# Nanobody substitutions at the surface of a HIT domain protein

The nanobody covered a surface of strands, loops and a short stretch of helix on a HIT domain-containing protein from Actinomycetota. Histidines, acidic residues and hydrophobic side chains lay close together across this site.

Target sequence: MHRYPQVTVRLNPKWWPGTPGNLLVVPHAHHENLFDLPLDLAEPLHRATRDAAIALKRALDCEGVSTRQHNEPAGHQDVWHYHVHVFPRYTDDGLYGSHGAWASAEEMSAMADRIRSAWPS

Starting nanobody: QVQLVESGGGSVQAGGSLRLSCAASGVTDSLKYMGWFRQAPGKQREFVAAISLRKPKTYYADSVKGRFTITRDNAKNTMYLQMDSLKPEDTAVYYCNAQEVDSNLRFLFYWGQGTQVTVSS

Computed backbone of the complex, before any changes:
Amino acid sequence: MHRYPQVTVRLNPKWWPGTPGNLLVVPHAHHENLFDLPLDLAEPLHRATRDAAIALKRALDCEGVSTRQHNEPAGHQDVWHYHVHVFPRYTDDGLYGSHGAWASAEEMSAMADRIRSAWPS
Amino acid sequence: QVQLVESGGGSVQAGGSLRLSCAASGVTDSLKYMGWFRQAPGKQREFVAAISLRKPKTYYADSVKGRFTITRDNAKNTMYLQMDSLKPEDTAVYYCNAQEVDSNLRFLFYWGQGTQVTVSS
Repeated sequence: MHRYPQVTVRLNPKWWPGTPGNLLVVPHAHHENLFDLPLDLAEPLHRATRDAAIALKRALDCEGVSTRQHNEPAGHQDVWHYHVHVFPRYTDDGLYGSHGAWASAEEMSAMADRIRSAWPS
Repeated sequence: QVQLVESGGGSVQAGGSLRLSCAASGVTDSLKYMGWFRQAPGKQREFVAAISLRKPKTYYADSVKGRFTITRDNAKNTMYLQMDSLKPEDTAVYYCNAQEVDSNLRFLFYWGQGTQVTVSS
């Protein structure tokens, strides 16, 4: 999707049904979650998160953008490598209470092309 | 590329103990975490415990804290789950899970075949 020196943004293959498209902001170095994250990654991660959100707004013309980052089992951490979700939001989109679903290869390719074309310079 | 084989399941009376093993083989140098999930009939698969392959860090679901202990033998690429003070609600198929982050920062999951644990009152 988009690669920085220390961080990559990629398209998640799982989307919440009312909010198609879900970006993952991922540091290249392995850190398990927020408690393990060195502070010198804070600026690179936040910059990438901001650029991803801008790209979503441009690509999808969504009404809003949410970010999520999960820590530990009670915080719903499923993947033990730090990552931030960045995804579109719409009024009454039903996000809370929904479960993620797999996007098709065609859906993934089309969404990736739209977002890549909208990446801020 | 990674294969996981569980063993150690069986039947035990409430209050008893079992020790599960999960042997990992194949290309394992990219693995970051190994862990255990379980699924009871008619329920969703749920997290039980995880261990970092890079740091001395373990995680437990609240329902098993103080009763289960996860450990790893790095030389054998084998993870263990010591289950003490077993309760009937611990009855489930237990699955070994491993997580990898590849060079493209994709999250990959590997699952074993499962081993049945049955706790009778």

All structures and effects described here were computed from models of the interface, and none was measured. Numbering is sequential along each chain and follows no antibody scheme. Each variant was made from, and compared with, the best design at that point, called the template.

At the start, the binder's CDR3 laid L105 and F107 against the target's strands and neighbouring loops. CDR1 touched target H30 and W80, while CDR2 reached target E32, D36, E72, P73 and W80.

## The strands beneath CDR3

The variant K32R+Y59W+L105D had lower predicted affinity than the starting design. Binder R32 gained a hydrogen bond to target H30, but W59 lacked the tyrosine's bond to target E32. Binder D105 lost target T8, R10 and V26, and nearby F107 lost target L24, V26 and H83, suggesting that a carboxylate sat poorly on the strands.

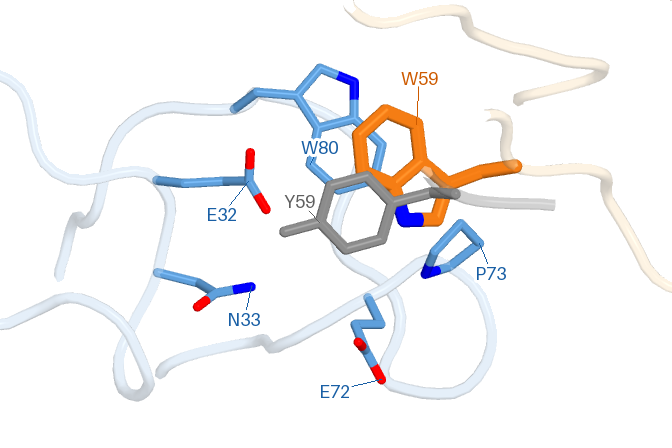
Y59W is shown with the old side chain gray, the new one orange, and target E32, E72, P73 and W80 blue. The close-ups each come from a single predicted structure, whose polar contacts are dashed; a bond that most other predictions lack is treated as absent in the text.

Y59R+L105S+F107E was expected to reduce affinity sharply. The complex could not be placed reliably, so its contacts were unknown. Binder F107 had lain against target L24, V26, V79, H81 and H83, and making both it and L105 polar probably removed much of the hydrophobic packing.

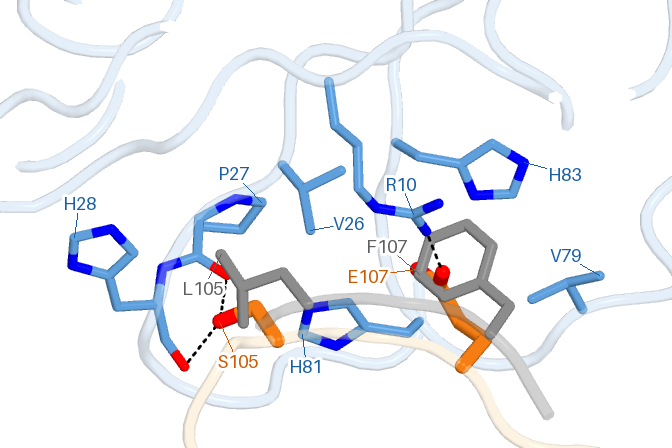
F107E and L105S are shown with target R10, V26, H28, V79, H81 and H83.

K32D+E100R+L105I was predicted to improve binding and became the template. Binder D32 still rested on target H30, and position 100 made no lasting contact before or after. Binder I105 preserved the leucine's packing against target T8, V26 and H28, as suited another aliphatic residue, while the backbone hydrogen bond to target R10 passed to binder N104. Binder K57 gained a salt bridge to target E32, although binder R106 approached the like charge of R10. No single substitution could be credited.

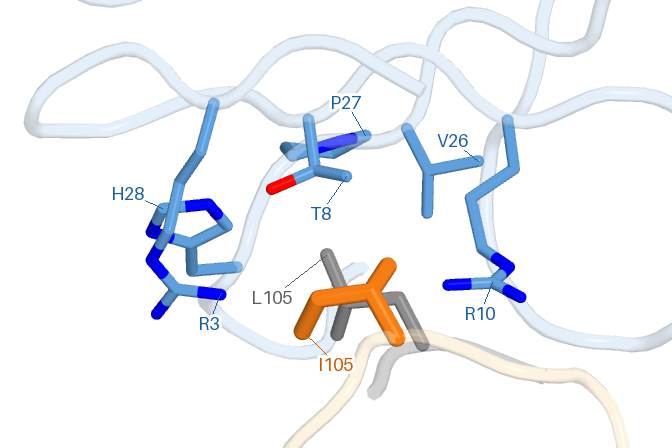
L105I is shown with target T8, R10, V26 and H28.

## Around target H30, E32 and D36

Predicted affinity was higher with R54D+V101T, and both substitutions were carried forward. Binder D54 hydrogen-bonded to target H30, where arginine had only packed. Binder T101, similar in shape to valine but bearing a hydroxyl, kept its packing on target H81 and added a hydrogen bond. Further bonds linked binder D32 to target H30 and binder S52 to target E32, perhaps offsetting the withdrawal of binder Y33 from both target residues.

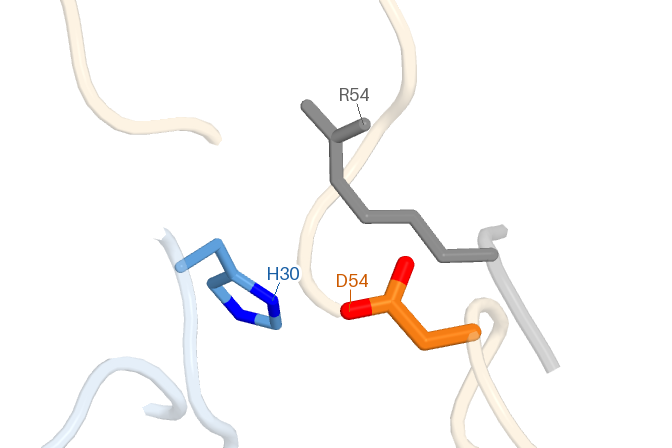
R54D is shown beside target H30.

S52D+D54A+F109L was predicted to impair binding severely. Binder D52 replaced a hydrogen bond to target E32 with a nearby like charge, a probable source of repulsion. Binder A54 and L109 only grazed target H30 and V79, respectively. The hydrogen bonds from binder D32 and N104 also disappeared, although binder K55 gained a salt bridge to target D36.

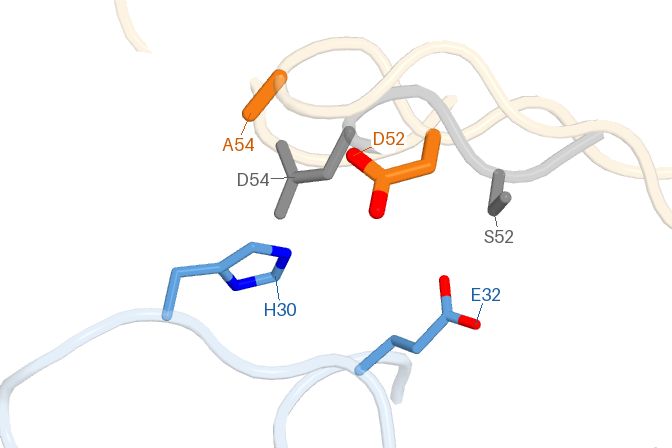
S52D and D54A are shown with target H30 and E32.

D32E+Y59T+S103E lowered predicted affinity. The longer acid at binder position 32 hydrogen-bonded to target H81 in place of H30, and position 103 stayed at the fringe of target R3. Binder T59 kept target W80 but seemed too small to span target E72 and P73 as the ring had. Binder positions 52 and 59 both lost hydrogen bonds to target E32, while K55 and K57 gained contacts with the target's acids.

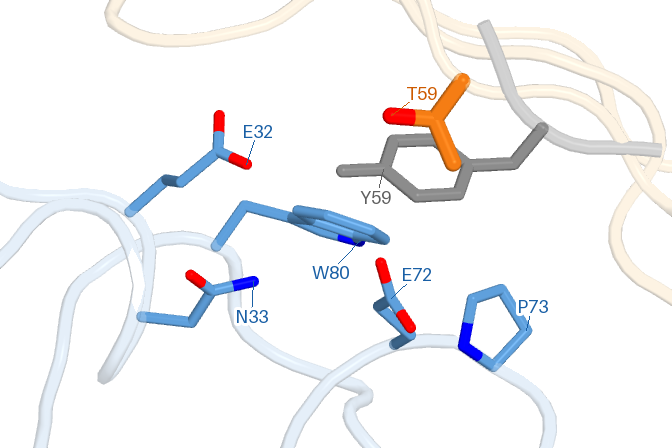
Y59T is shown with target E32, E72, P73 and W80.

D32I+Y33L+N104D was expected to reduce affinity. Binder I32 lay against target H30 and W80, but its nonpolar side chain could not keep the hydrogen bond to H30. Binder L33 retained contact with W80, whereas D104 lost the backbone bond to target R10. The two missing bonds offered a plausible explanation.

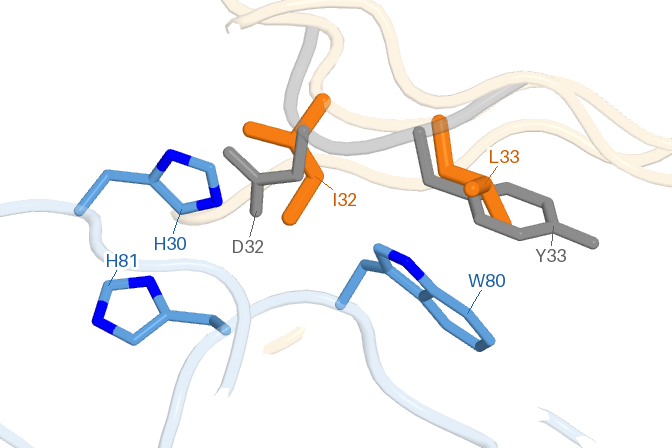
D32I and Y33L are shown with target H30, W80 and H81.

With K55F+S103G, predicted affinity was much lower, and no dependable binding orientation emerged. Binder K55 and S103 had only skimmed target D36 and R3 in the template, so their contacts did not explain so large a loss.

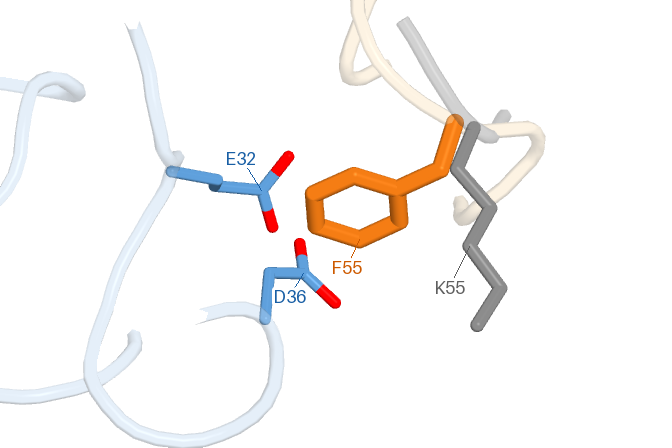
K55F is overlaid on the template's pose beside target E32 and D36.

## The loops around target W80 and H30

Y59W+T101D+I105S was predicted to impair binding greatly, and the arrangement of the complex remained uncertain. Serine probably could not replace the packing of binder I105 on target T8, R10, V26 and H28. The other substitutions may have disturbed the hydrogen bonds from binder Y59 to target E32 and from binder T101 to target H81.

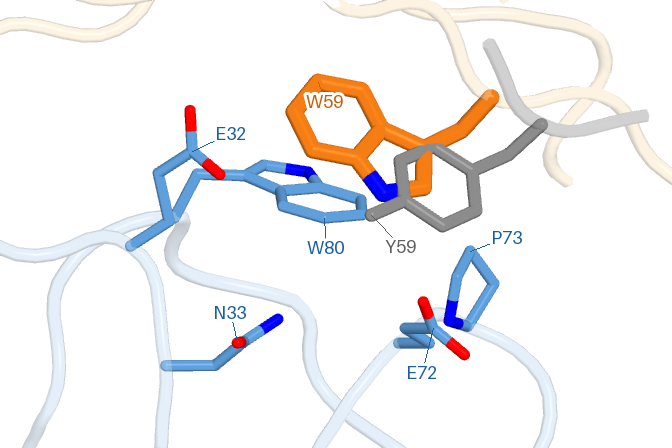
Y59W is shown with target E32, N33, E72, P73 and W80.

D54Y+S103E+F109H was expected to enhance affinity and supplied the new template. Binder Y54 traded the hydrogen bond to target H30 for packing across target H30 and E32, and binder K55 formed a salt bridge with target D36. Binder E103 remained marginal to target R3, while H109 gave up the phenylalanine's packing and only brushed target D78 and V79. The broad ring and the ion pair may have outweighed that loss, though neither effect was isolated.

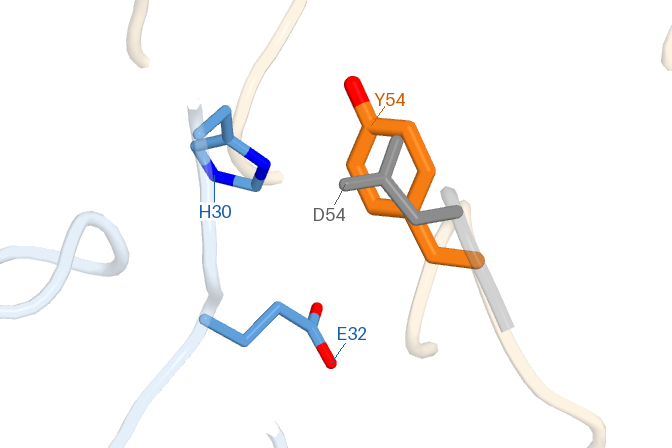
D54Y is shown with target H30 and E32.

## The strand face and its flanking histidines

Predicted affinity fell steeply with Y33K+R106S+F107V, for which no trustworthy complex was obtained. Binder R106 had scarcely reached target R10. The likelier causes were the removal of binder Y33 from target W80 and a valine too small to cover the patch beneath binder F107.

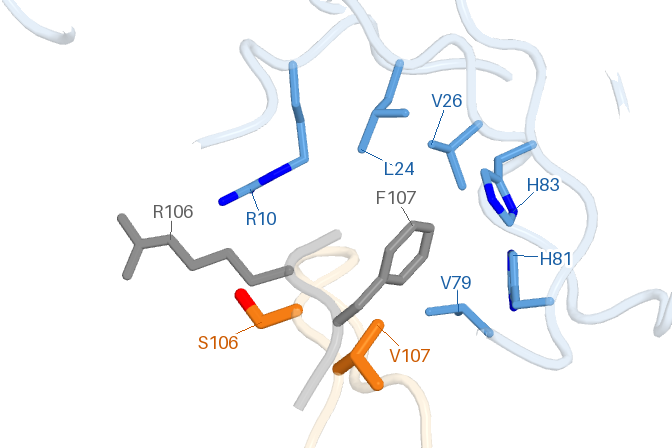
F107V and R106S are shown with target R10, L24, V26, V79, H81 and H83.

T101V+I105L+H109N was expected to reduce affinity substantially. Binder V101 still touched target H81 but could not hydrogen-bond to it. Binder L105 kept the strand packing without the backbone bond to target R10, and N109 made no stable contact. Elsewhere, binder D32 lost its bond to target H30, binder Y54 left target E32, and binder Y59 switched its bond from target E72 to E32. Several small losses may have added up.

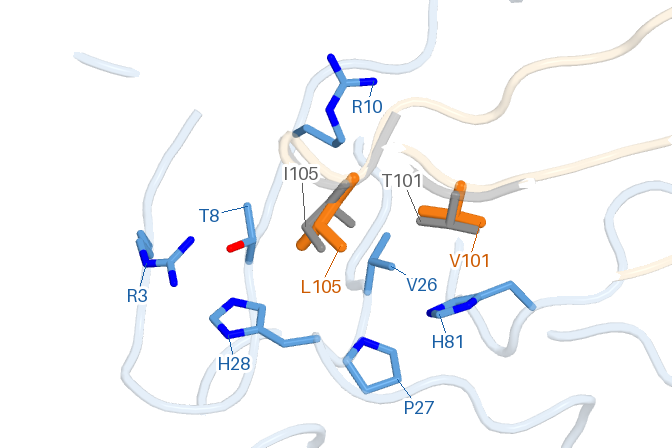
I105L and T101V are shown with target T8, R10, V26, H28 and H81.

K55L+E103Y+F107M gave far lower predicted affinity and could not be positioned with confidence. Leucine could not reproduce the salt bridges of binder K55 with target E32 and D36, and flexible methionine may have fitted the target less well than the ring of binder F107. Binder E103 had little contact to lose.

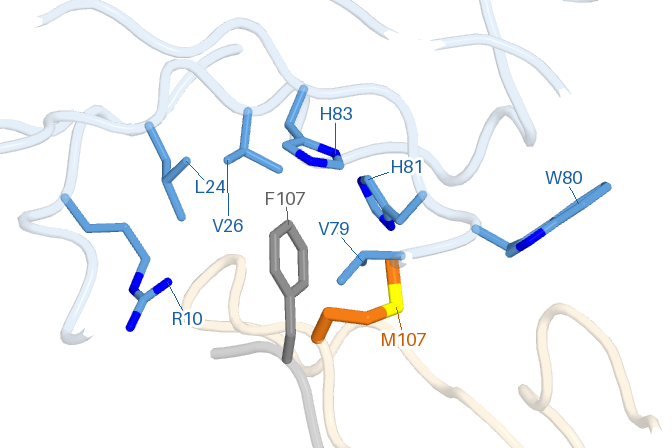
F107M is overlaid on the template's pose with target L24, V26, V79, H81 and H83.

D32K+Y54R+T101V, which restored three starting residues, was predicted to impair binding markedly. Binder K32 and V101 kept their packing on target H30 and H81, respectively, but lost the hydrogen bonds. Binder R54 packed against H30 and bonded to its backbone but no longer covered target E32, to which binder Y59 shifted its bond from target E72. The result suggested that short polar partners suited positions 32 and 101.

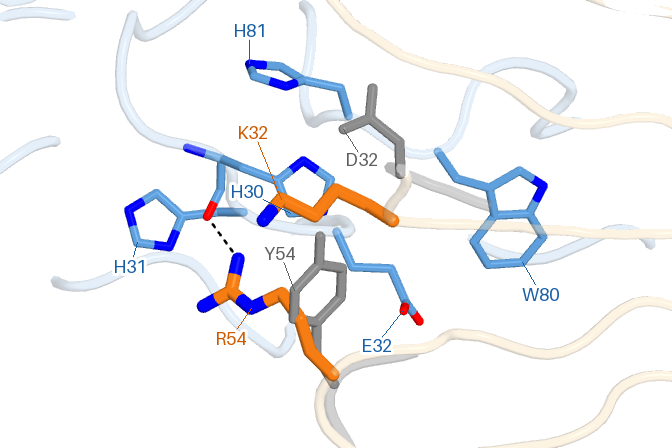
Y54R and D32K are shown with target H30, E32, W80 and H81.

For Y33I+Y59R+I105R, predicted affinity was much lower. Binder I33 and R59 both kept target W80, but R59 exchanged target E72 and P73 for a salt bridge with target E32, which binder K57 also engaged. Binder R105 retained the strand packing and bonded to the backbone of target H28, yet lost the bond to target R10 and brought a positive charge near target R3. That probable repulsion, with contacts lost by binder D32, S52 and Y54, may have outweighed the gains.

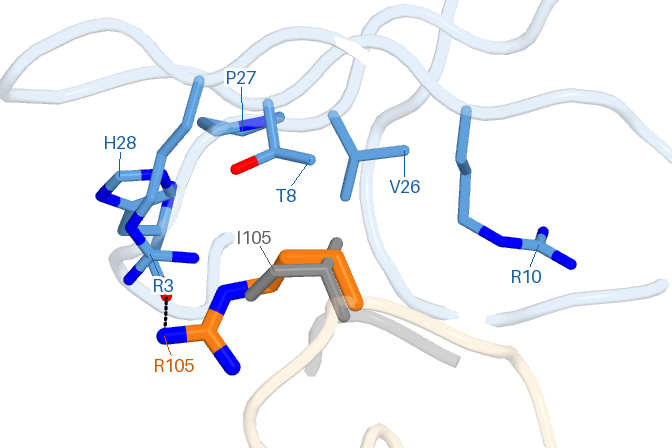
I105R is shown with target R3, T8, R10, V26 and H28.

## The interface as a whole

The best design carried K32D+R54Y+E100R+V101T+S103E+L105I+F109H. Its interface was modelled with confidence, and its predicted affinity was far higher than that of the starting nanobody.

Final sequence: QVQLVESGGGSVQAGGSLRLSCAASGVTDSLDYMGWFRQAPGKQREFVAAISLYKPKTYYADSVKGRFTITRDNAKNTMYLQMDSLKPEDTAVYYCNAQRTDENIRFLHYWGQGTQVTVSS

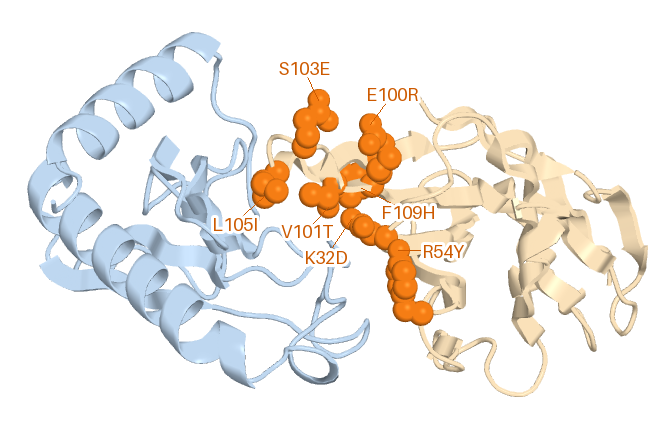
The final complex is shown with the target pale blue, the binder pale orange and the side chains that differ from the start as orange spheres.

Because substitutions always came in groups, the preferences at single positions remained inferences. The predictions favored a hydrophobic CDR3 core, with binder F107 over target L24, V26, V79, H81 and H83, and an aliphatic residue such as binder I105 on target T8, V26 and H28. They also favored aromatic cover of target P73 and W80, supplied by binder Y33, F47 and Y59.

Around this core, the preferred design placed short hydrogen-bonding groups at binder D32, S52 and T101, facing target H30, E32 and H81, respectively. Binder Q99 bonded to the backbone of target D78 and W80, binder Y54 spread its ring over target H30 and E32, and binder K55 offered a positive charge to target E32 and D36.

The predictions disfavored variants that replaced binder Y33, K55, Y59 or F107, put a polar or charged residue at 105, or gave up the hydrogen bonds at 32 and 101. They likewise argued against placing an acid at binder position 52 beside target E32, or a base at binder position 105 beside target R3.